Point mutations in a minibinder against a probable glycine cleavage system H protein

The starting design is a helical minibinder of 69 residues, modelled with its second, third and fourth helices against the target, a probable glycine cleavage system H protein. Every structure and outcome described here is computed, not measured.

Target sequence: MTEIVKIKDYNVRKDFYYTETDEWIKLEGMNARIGITDYAQKHLKDIIGIDLPEKGKKIKKGEVLATLDSIKATSEVYAPISGEILDVNETLLESPELMNSDPYESGWIALIKIENNDELNSLLTFEQYVKLLESRK

Starting design: SSEEAKEKLKEELIQLYEQYGKYLPRYSRKLIEKYGGPEEYARIVTANLDERQIARILRREKRIIKRNQ

Co-folded model of the target and the binder:
């Protein structure tokens, strides 16, 4: 747990990267594991479903990676980097509440083989994401 | 009308949540209990979503119920 920091009411992983739309990215060699942050899941409230992307397909940065339904809203998860979708978390199809209870671990959404390493430079570091969260209410 | 369509979908959700008991998805059973019953939960689900979103949820619920039977 030395890699988790609480900012206001939100947990943030020190070893992850982030987007301004509240996706997290864990770098795993040549691959990127993607999910939504604790901030995102708290603002969505109870998540009741997800439409996962098709394994084996290619996706471009900024395209919709997944669609979440919650009791509050439908929300898009945007691909933070371009690449091939190597794997998706099919457990979320029957247990979408894992994104609420464990967003950074069992709540992961997709694993992407990184196509363009230059896109990593546009990701927010932990410190940048913390500053972003502190600027929000 | 889209209001009539949402009301019809809400009624269908209520019937689904009342009828299928243990065959409902585990997360649905938890949320039904949390929110005070099938009618109250269905009202919450339909309050902030449009008919296409509600229909998507309903299809997902039915698919899981069918597999659980």
């Amino acid at each position: 747990m030395t890699e988790i920091v609480k900012i206001k009411d939100y947990n943030v992983r020190k070893d992850f990267y982030y987007t301004e739309t509240d996706e997290w990215i864990k770098l795993e060699g040549m691959n990127a594991r993607i999910g939504i942050t604790d901030y995102a899941q708290k603002h969505l409230k109870d998540i009741i479903g997800i439409d996962l992307p098709e394994k084996g397909k290619k996706i471009k940065k900024g395209e919709v990676l997944a669609t979440l339904d919650s009791i509050k809203a439908t929300s898009e998860v945007y691909a933070p980097i371009s690449g091939e979708i190597l794997d998706v978390n099919e457990t979320l199809l029957e247990s979408p509440e894992l994104m609420n209870s464990d967003p950074y671990e069992s709540g992961w959404i997709a694993l992407i083989k990184i196509e363009n390493n230059d896109e990593l430079n546009s990701l927010l570091t932990f410190e940048q994401y913390v500053k972003l969260l502190e600027s929000r209410k | 009308s889209s209001e009539e369509a949402k009301e019809k979908l809400k009624e269908e959700l209520i019937q689904l949540y009342e009828q299928y008991g243990k065959y409902l998805p585990r997360y649905s059973r938890k949320l039904i209990e949390k929110y005070g019953g099938p009618e109250e939960y269905a009202r919450i689900v339909t309050a902030n979503l449009d008919e296409r979103q509600i229909a998507r949820i309903l299809r997902r619920e039915k698919r899981i119920i069918k597999r659980n039977q």

From binder helix 2, Tyr27 rests on target Ile48, Glu94 and Pro96, while binder Leu31, Lys34 and Tyr35 gather around target Asp46. From helix 3, Ile44 and Val45 meet target Ile71 and Ile48, and the following loop lies along target Lys72 and Ala73. Helix 4 supplies the salt bridges of Arg56 and Arg60 to target Asp51 and Asp69, and of Arg67 to target Glu94. Each trial makes one binder mutation in the best design so far, initially this one.

Trial 1. With isoleucine 44 changed to histidine, affinity is estimated to be lower than that of the starting design. The isoleucine, in helix 3, sits against target Ile71, which histidine only grazes. Binder Val45 and Arg67 also lose their contacts with target Ile48 and Glu94. A polar ring is probably a poorer partner for the hydrocarbon side chain of Ile71.

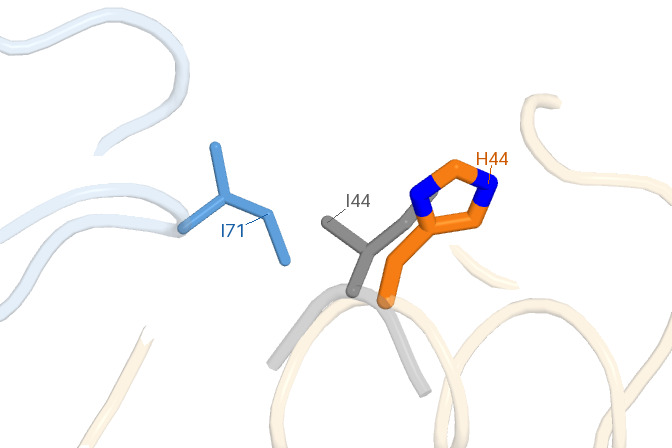
Isoleucine 44 (gray) to histidine (orange), beside target Ile71 (blue). Throughout, dashed lines are the polar contacts of just the one model drawn; the text counts only contacts that most of the models share.

Trial 2. On mutation of tyrosine 35 to asparagine, affinity is predicted to decrease. From helix 2, tyrosine both hydrogen-bonds to target Asp46 and leans on target Ile71. Asparagine, apparently too short for either role, makes no lasting contact. Binder Leu31 comes away from target Asp46, and new contacts elsewhere, including a salt bridge from binder Arg63 to target Asp51, do not compensate.

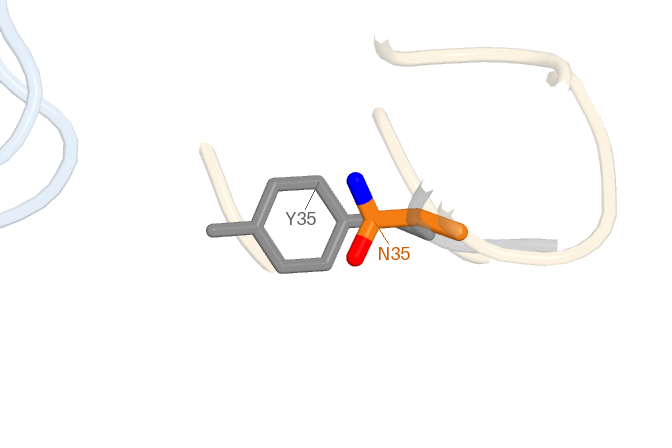
Tyrosine 35 to asparagine, with the old binder superposed on the new pose.

Trial 3. The computed verdict on tyrosine 41 to aspartate is that binding worsens greatly. This helix 3 tyrosine only brushes target Ile48 and Ile71, and aspartate holds no contact, while binder Tyr35 parts from target Ile71. These small changes hardly explain so large a loss. Replacing a ring with a charge beside a hydrophobic patch may be costly in itself.

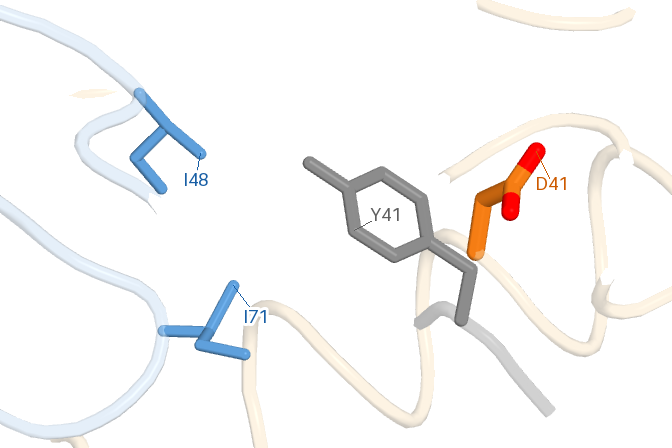
Tyrosine 41 to aspartate, with target Ile48 and Ile71.

Trial 4. The arginine 60 to valine variant is expected to bind about as tightly as the best design so far. Helix 4 gives up contact with target Gly49 and salt bridges to target Asp51 and Asp69, and valine scarcely reaches target Leu93. Binder Arg56 still pairs with both aspartates, which may cushion the loss. The mutation is not kept.

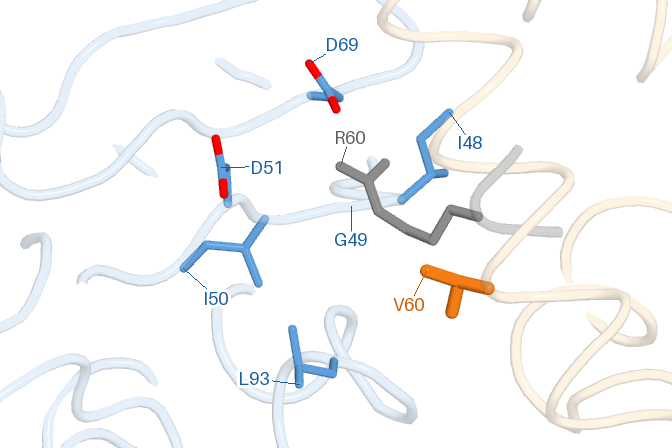
Arginine 60 to valine, with target residues including Gly49, Asp51, Asp69 and Leu93.

Trial 5. Arginine 67 to aspartate registers as essentially no change in predicted binding. A salt bridge to target Glu94 gives way to two negative charges close together, normally an unfavorable arrangement. This pairing at the end of helix 4 therefore seems to matter little, perhaps because water screens it. Arginine stays.

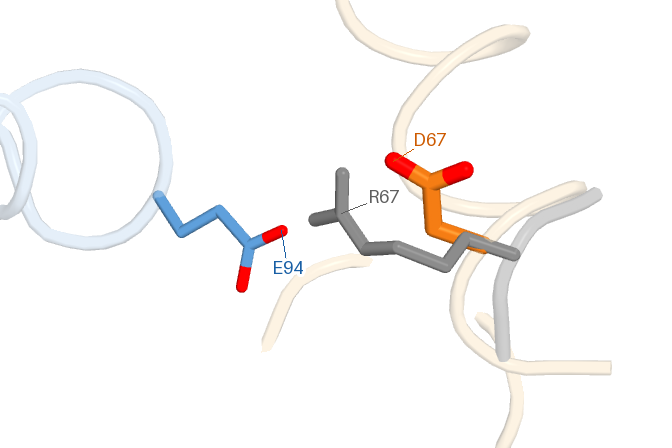
Arginine 67 to aspartate, with target Glu94.

Trial 6. With leucine 49 changed to tyrosine, estimated affinity falls below that of the best design so far. Leucine, in the loop before helix 4, rests on target Ala73. Tyrosine covers target Ala73 and Thr74 and hydrogen-bonds to their backbone and that of target Ser70. The richer contacts do not explain the decline, although new hydrogen bonds need not repay the cost of removing water from polar groups.

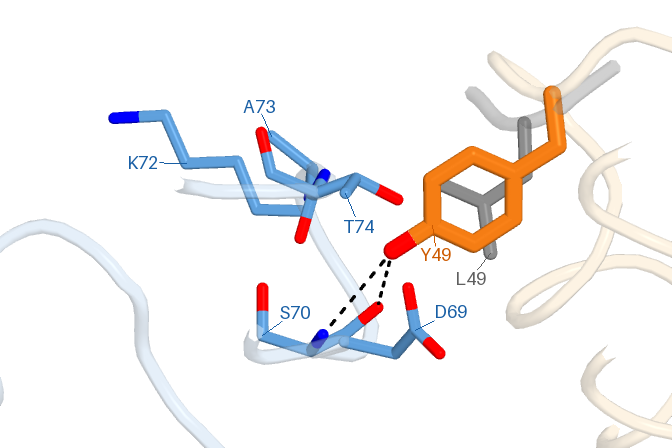
Leucine 49 to tyrosine, with target residues including Ser70, Ala73 and Thr74.

Trial 7. On mutation of isoleucine 57 to tryptophan, affinity is predicted to drop sharply. Isoleucine, in helix 4, lies against target Ile48 and Asp69. Tryptophan retains only Ile48, and binder Leu49 separates from target Ala73. The large ring probably cannot fit here without disturbing its neighbors.

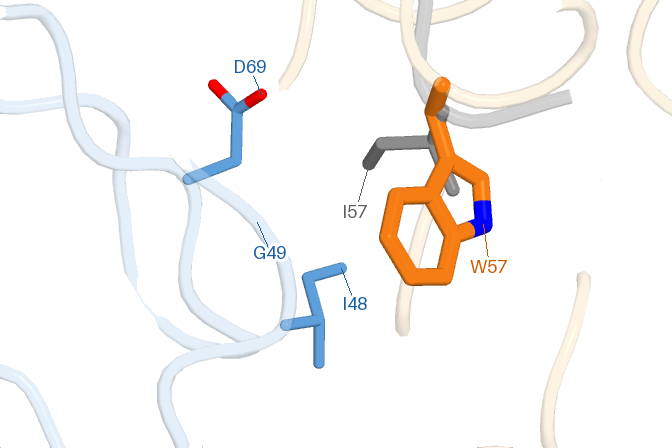
Isoleucine 57 to tryptophan, with target Ile48, Gly49 and Asp69.

Trial 8. For asparagine 48 to tryptophan, the modelled verdict is weaker binding. Either residue at this binder loop position lies against target Lys72, so the added bulk finds no new partner. Meanwhile binder Val45 loses its hold on target Ile48, suggesting that helix 3 sits less well.

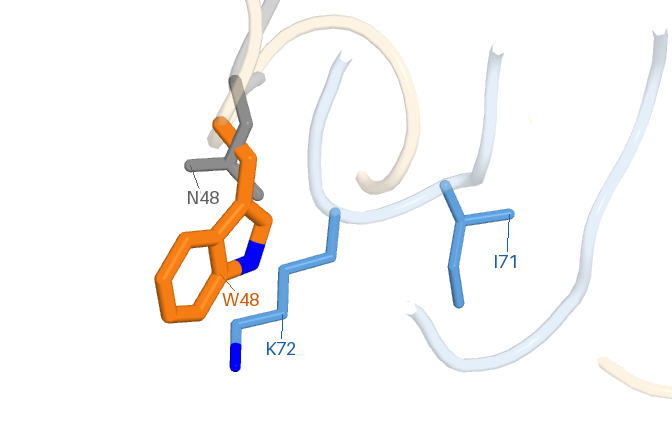
Asparagine 48 to tryptophan, with target Ile71 and Lys72.

Trial 9. The isoleucine 57 to leucine variant is expected to bind less tightly than the best design so far. Leucine leaves target Asp69 and only skims target Ile48, and binder Ile44 and Val45 lose their hydrophobic contacts as well. Since leucine matches isoleucine in size, this result and the tryptophan result together suggest a need for isoleucine's particular shape.

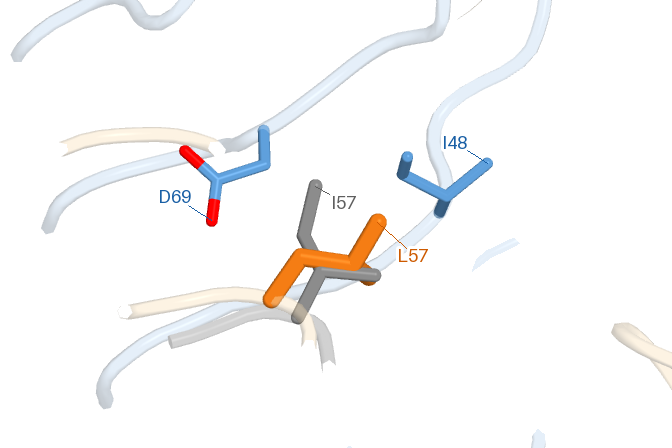
Isoleucine 57 to leucine, with target Ile48 and Asp69.

Trial 10. Tyrosine 35 to histidine is a step back in predicted binding. Histidine keeps neither the hydrogen bond to target Asp46 nor the contact with target Ile71, and binder Leu31 and Lys34 also release Asp46. New backbone hydrogen bonds to target Glu94 do not make up for this. As with asparagine, a shorter side chain seems unable to span tyrosine's two partners.

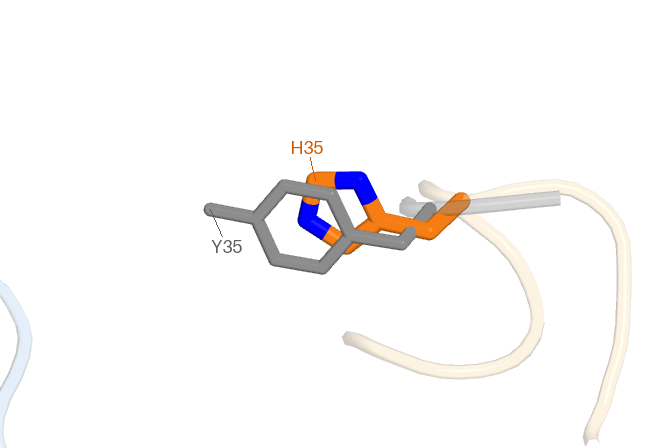
Tyrosine 35 to histidine, with the old binder superposed on the new pose.

Trial 11. With leucine 16 changed to isoleucine, affinity is estimated to be far higher than that of the best design so far. Neither residue, in helix 1, keeps any contact with the target, so the effect is presumably indirect, perhaps through the binder's internal packing. Binder Pro25 now meets target Glu94, and binder Tyr27 trades target Ile48 for contact with Glu97 and a hydrogen bond to the Ile47 backbone. Binder Leu49 leaves target Ala73, and binder Gln53 loses its hydrogen bond to target Thr74. Ile16 is carried forward.

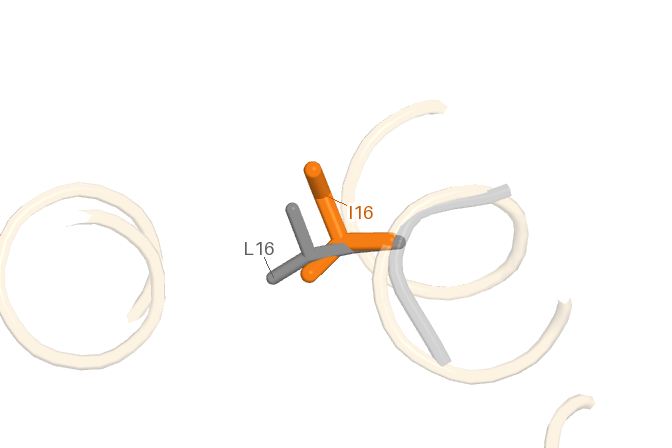
Leucine 16 to isoleucine, with the old binder superposed on the new pose.

Trial 12. On mutation of tyrosine 41 to phenylalanine, affinity is predicted to stay about level. In the Ile16 design, tyrosine lies against target Ile48 and Ile71, and phenylalanine keeps the first of these. Set beside the aspartate result, this suggests that the ring matters more than its hydroxyl. Tyrosine is retained.

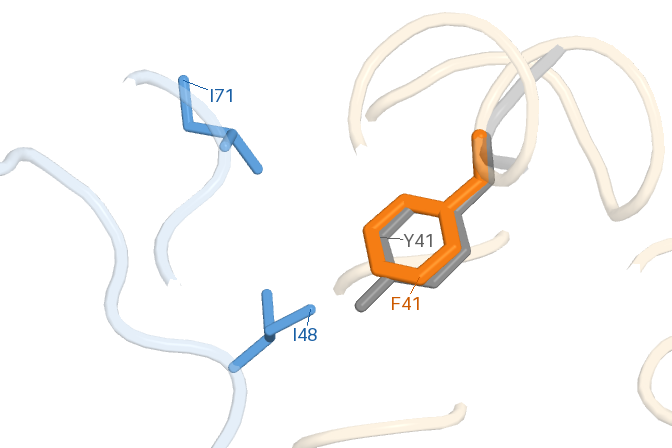
Tyrosine 41 to phenylalanine, with target Ile48 and Ile71.

Trial 13. For leucine 49 to arginine, the computed verdict is improved binding. Leucine by now only brushes target Thr74. Arginine forms a salt bridge with target Asp69, rests on Ala73, and hydrogen-bonds to Thr74 and the backbone of Ser70 and Ala73. Tyrosine reaches the same backbone in the starting design yet fares worse, so arginine's advantage may lie in its positive charge or its flexibility. Arg49 is carried forward with Ile16.

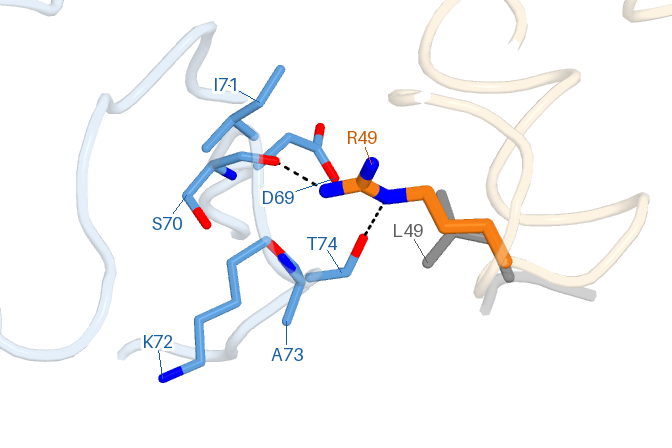
Leucine 49 to arginine, with target Asp69 through Thr74.

Trial 14. The leucine 31 to isoleucine variant is expected to bind about as tightly as the best design so far. Both isomers reach from helix 2 to target Asp46 and Ile48, and binder Tyr35 gains some packing against Asp46. Branching appears to matter less here than at binder position 57. Leucine stays.

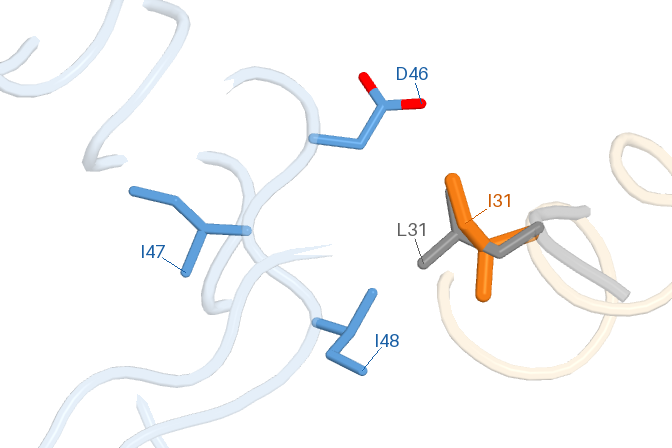
Leucine 31 to isoleucine, with target Asp46, Ile47 and Ile48.

Trial 15. Arginine 60 to lysine registers as a regression in predicted binding. Lysine preserves the salt bridges to target Asp51 and Asp69 but leaves target Gly49, and binder Arg49 loses its own bridge to Asp69. Because valine is tolerated here in the starting design, arginine is not simply indispensable. Lysine may instead unsettle the charged cluster that now includes Arg49.

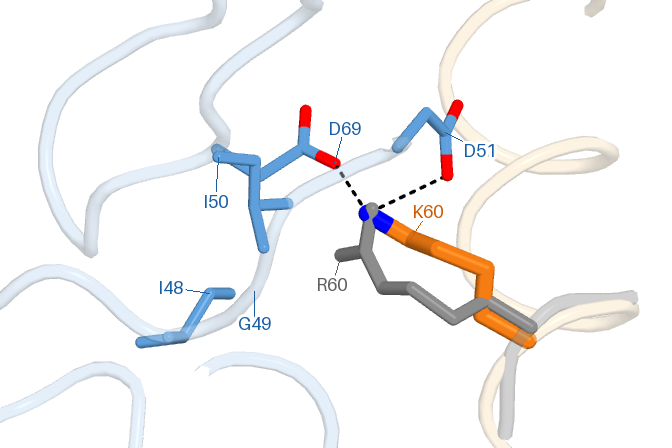
Arginine 60 to lysine, with target residues including Gly49, Asp51 and Asp69.

Trial 16. With arginine 56 changed to tyrosine, estimated affinity is far below that of the best design so far. This helix 4 arginine bridges target Asp51 and Asp69, hydrogen-bonds to Thr74 and lies against Thr67. Tyrosine engages only Asp51, through packing and a hydrogen bond. A rigid, neutral ring probably cannot replace a charged group that ties these target residues together.

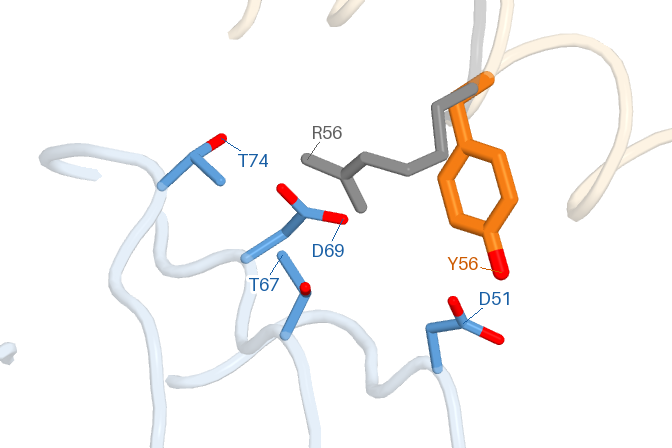
Arginine 56 to tyrosine, with target Asp51, Thr67, Asp69 and Thr74.

Trial 17. On mutation of valine 45 to phenylalanine, affinity is predicted to hold steady. The larger helix 3 side chain keeps target Ile48 and adds Ile71, and binder Tyr41 also settles against Ile48. However, binder Arg49 loses its salt bridge to target Asp69, so gain and loss may cancel. Valine is retained.

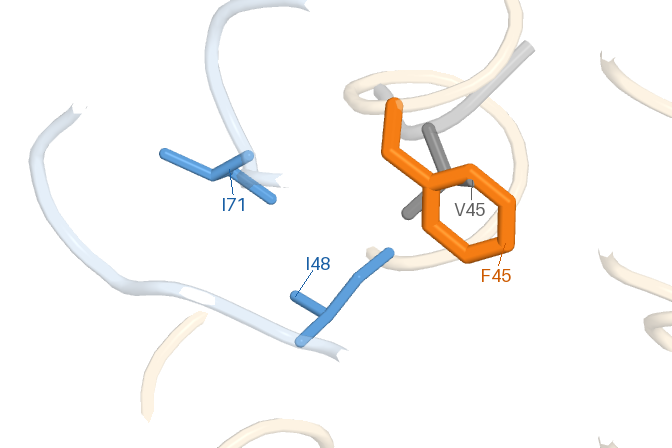
Valine 45 to phenylalanine, with target Ile48 and Ile71.

Trial 18. For proline 25 to lysine, the modelled verdict is that binding worsens. Proline, in the loop before helix 2, rests on target Glu94. Lysine keeps that contact, adds target Pro96 and hydrogen-bonds to the target Ile48 backbone, but binder Tyr27 loses its bond to the target Ile47 backbone. Proline's rigidity may help to position Tyr27.

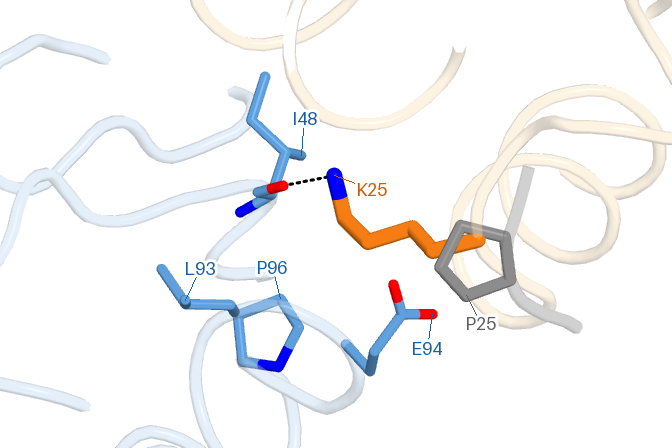
Proline 25 to lysine, with target Ile48, Leu93, Glu94 and Pro96.

Trial 19. Arginine 49 to glutamate is a step down in predicted binding from the best design so far. Glutamate packs against and hydrogen-bonds to target Thr74, but forfeits the salt bridge to Asp69 and the backbone bonds to Ser70 and Ala73. Its carboxylate cannot donate hydrogen bonds as arginine does, and is probably unwelcome near Asp69. Arginine stays.

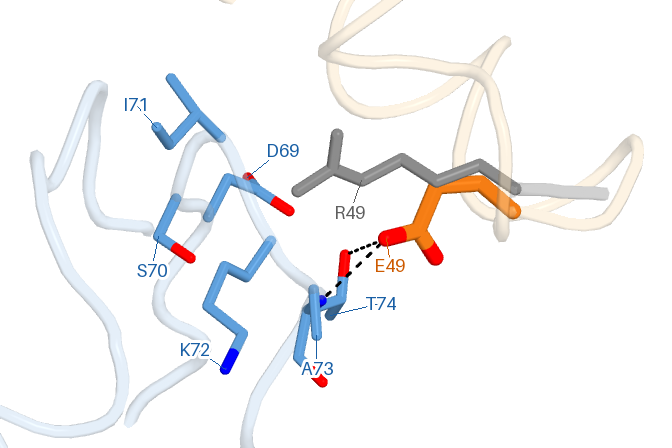
Arginine 49 to glutamate, with target Asp69 through Thr74.

The best design overall combines leucine 16 to isoleucine with leucine 49 to arginine. It is predicted to bind far better than the starting design, and its interface is modelled with confidence.

Final design: SSEEAKEKLKEELIQIYEQYGKYLPRYSRKLIEKYGGPEEYARIVTANRDERQIARILRREKRIIKRNQ

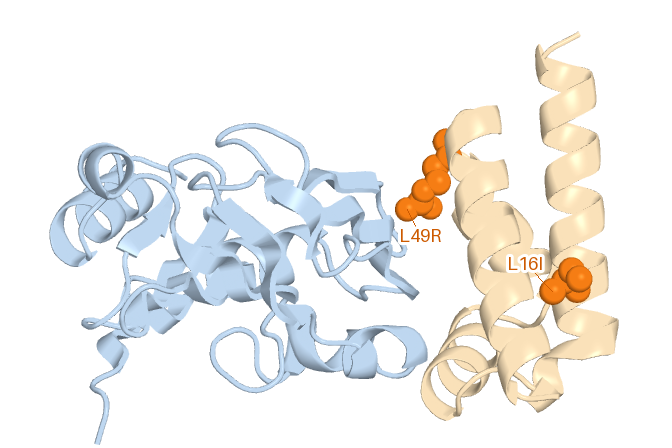
The final complex, with the target pale blue, the binder pale orange, and binder Ile16 and Arg49 as orange spheres.

Against this target, the predictions favor positive charge facing target Asp51 and Asp69. Binder Arg56 appears central, and Arg49 extends the network to the target backbone at Ser70 and Ala73. Tyrosine at either position and glutamate at 49 are disfavored. Once Arg49 is present, arginine is preferred over lysine at binder position 60, whereas the charge at position 67 seems to matter little in the starting design.

Around target Ile48 and Ile71, the predictions favor well-fitted hydrophobic side chains on the binder: isoleucine at 44 and 57, an aromatic ring at 41, and tyrosine at 35, which also reaches target Asp46. Binder position 31 tolerates isoleucine, and 45 tolerates phenylalanine. Ile16 and Pro25 are favored too, probably for how they position other binder residues. The models argue against shorter polar residues at 35 and 41, histidine at 44, tryptophan at 48 or 57, and even leucine at 57, and they give no reason to expect tighter binding from extra contacts alone.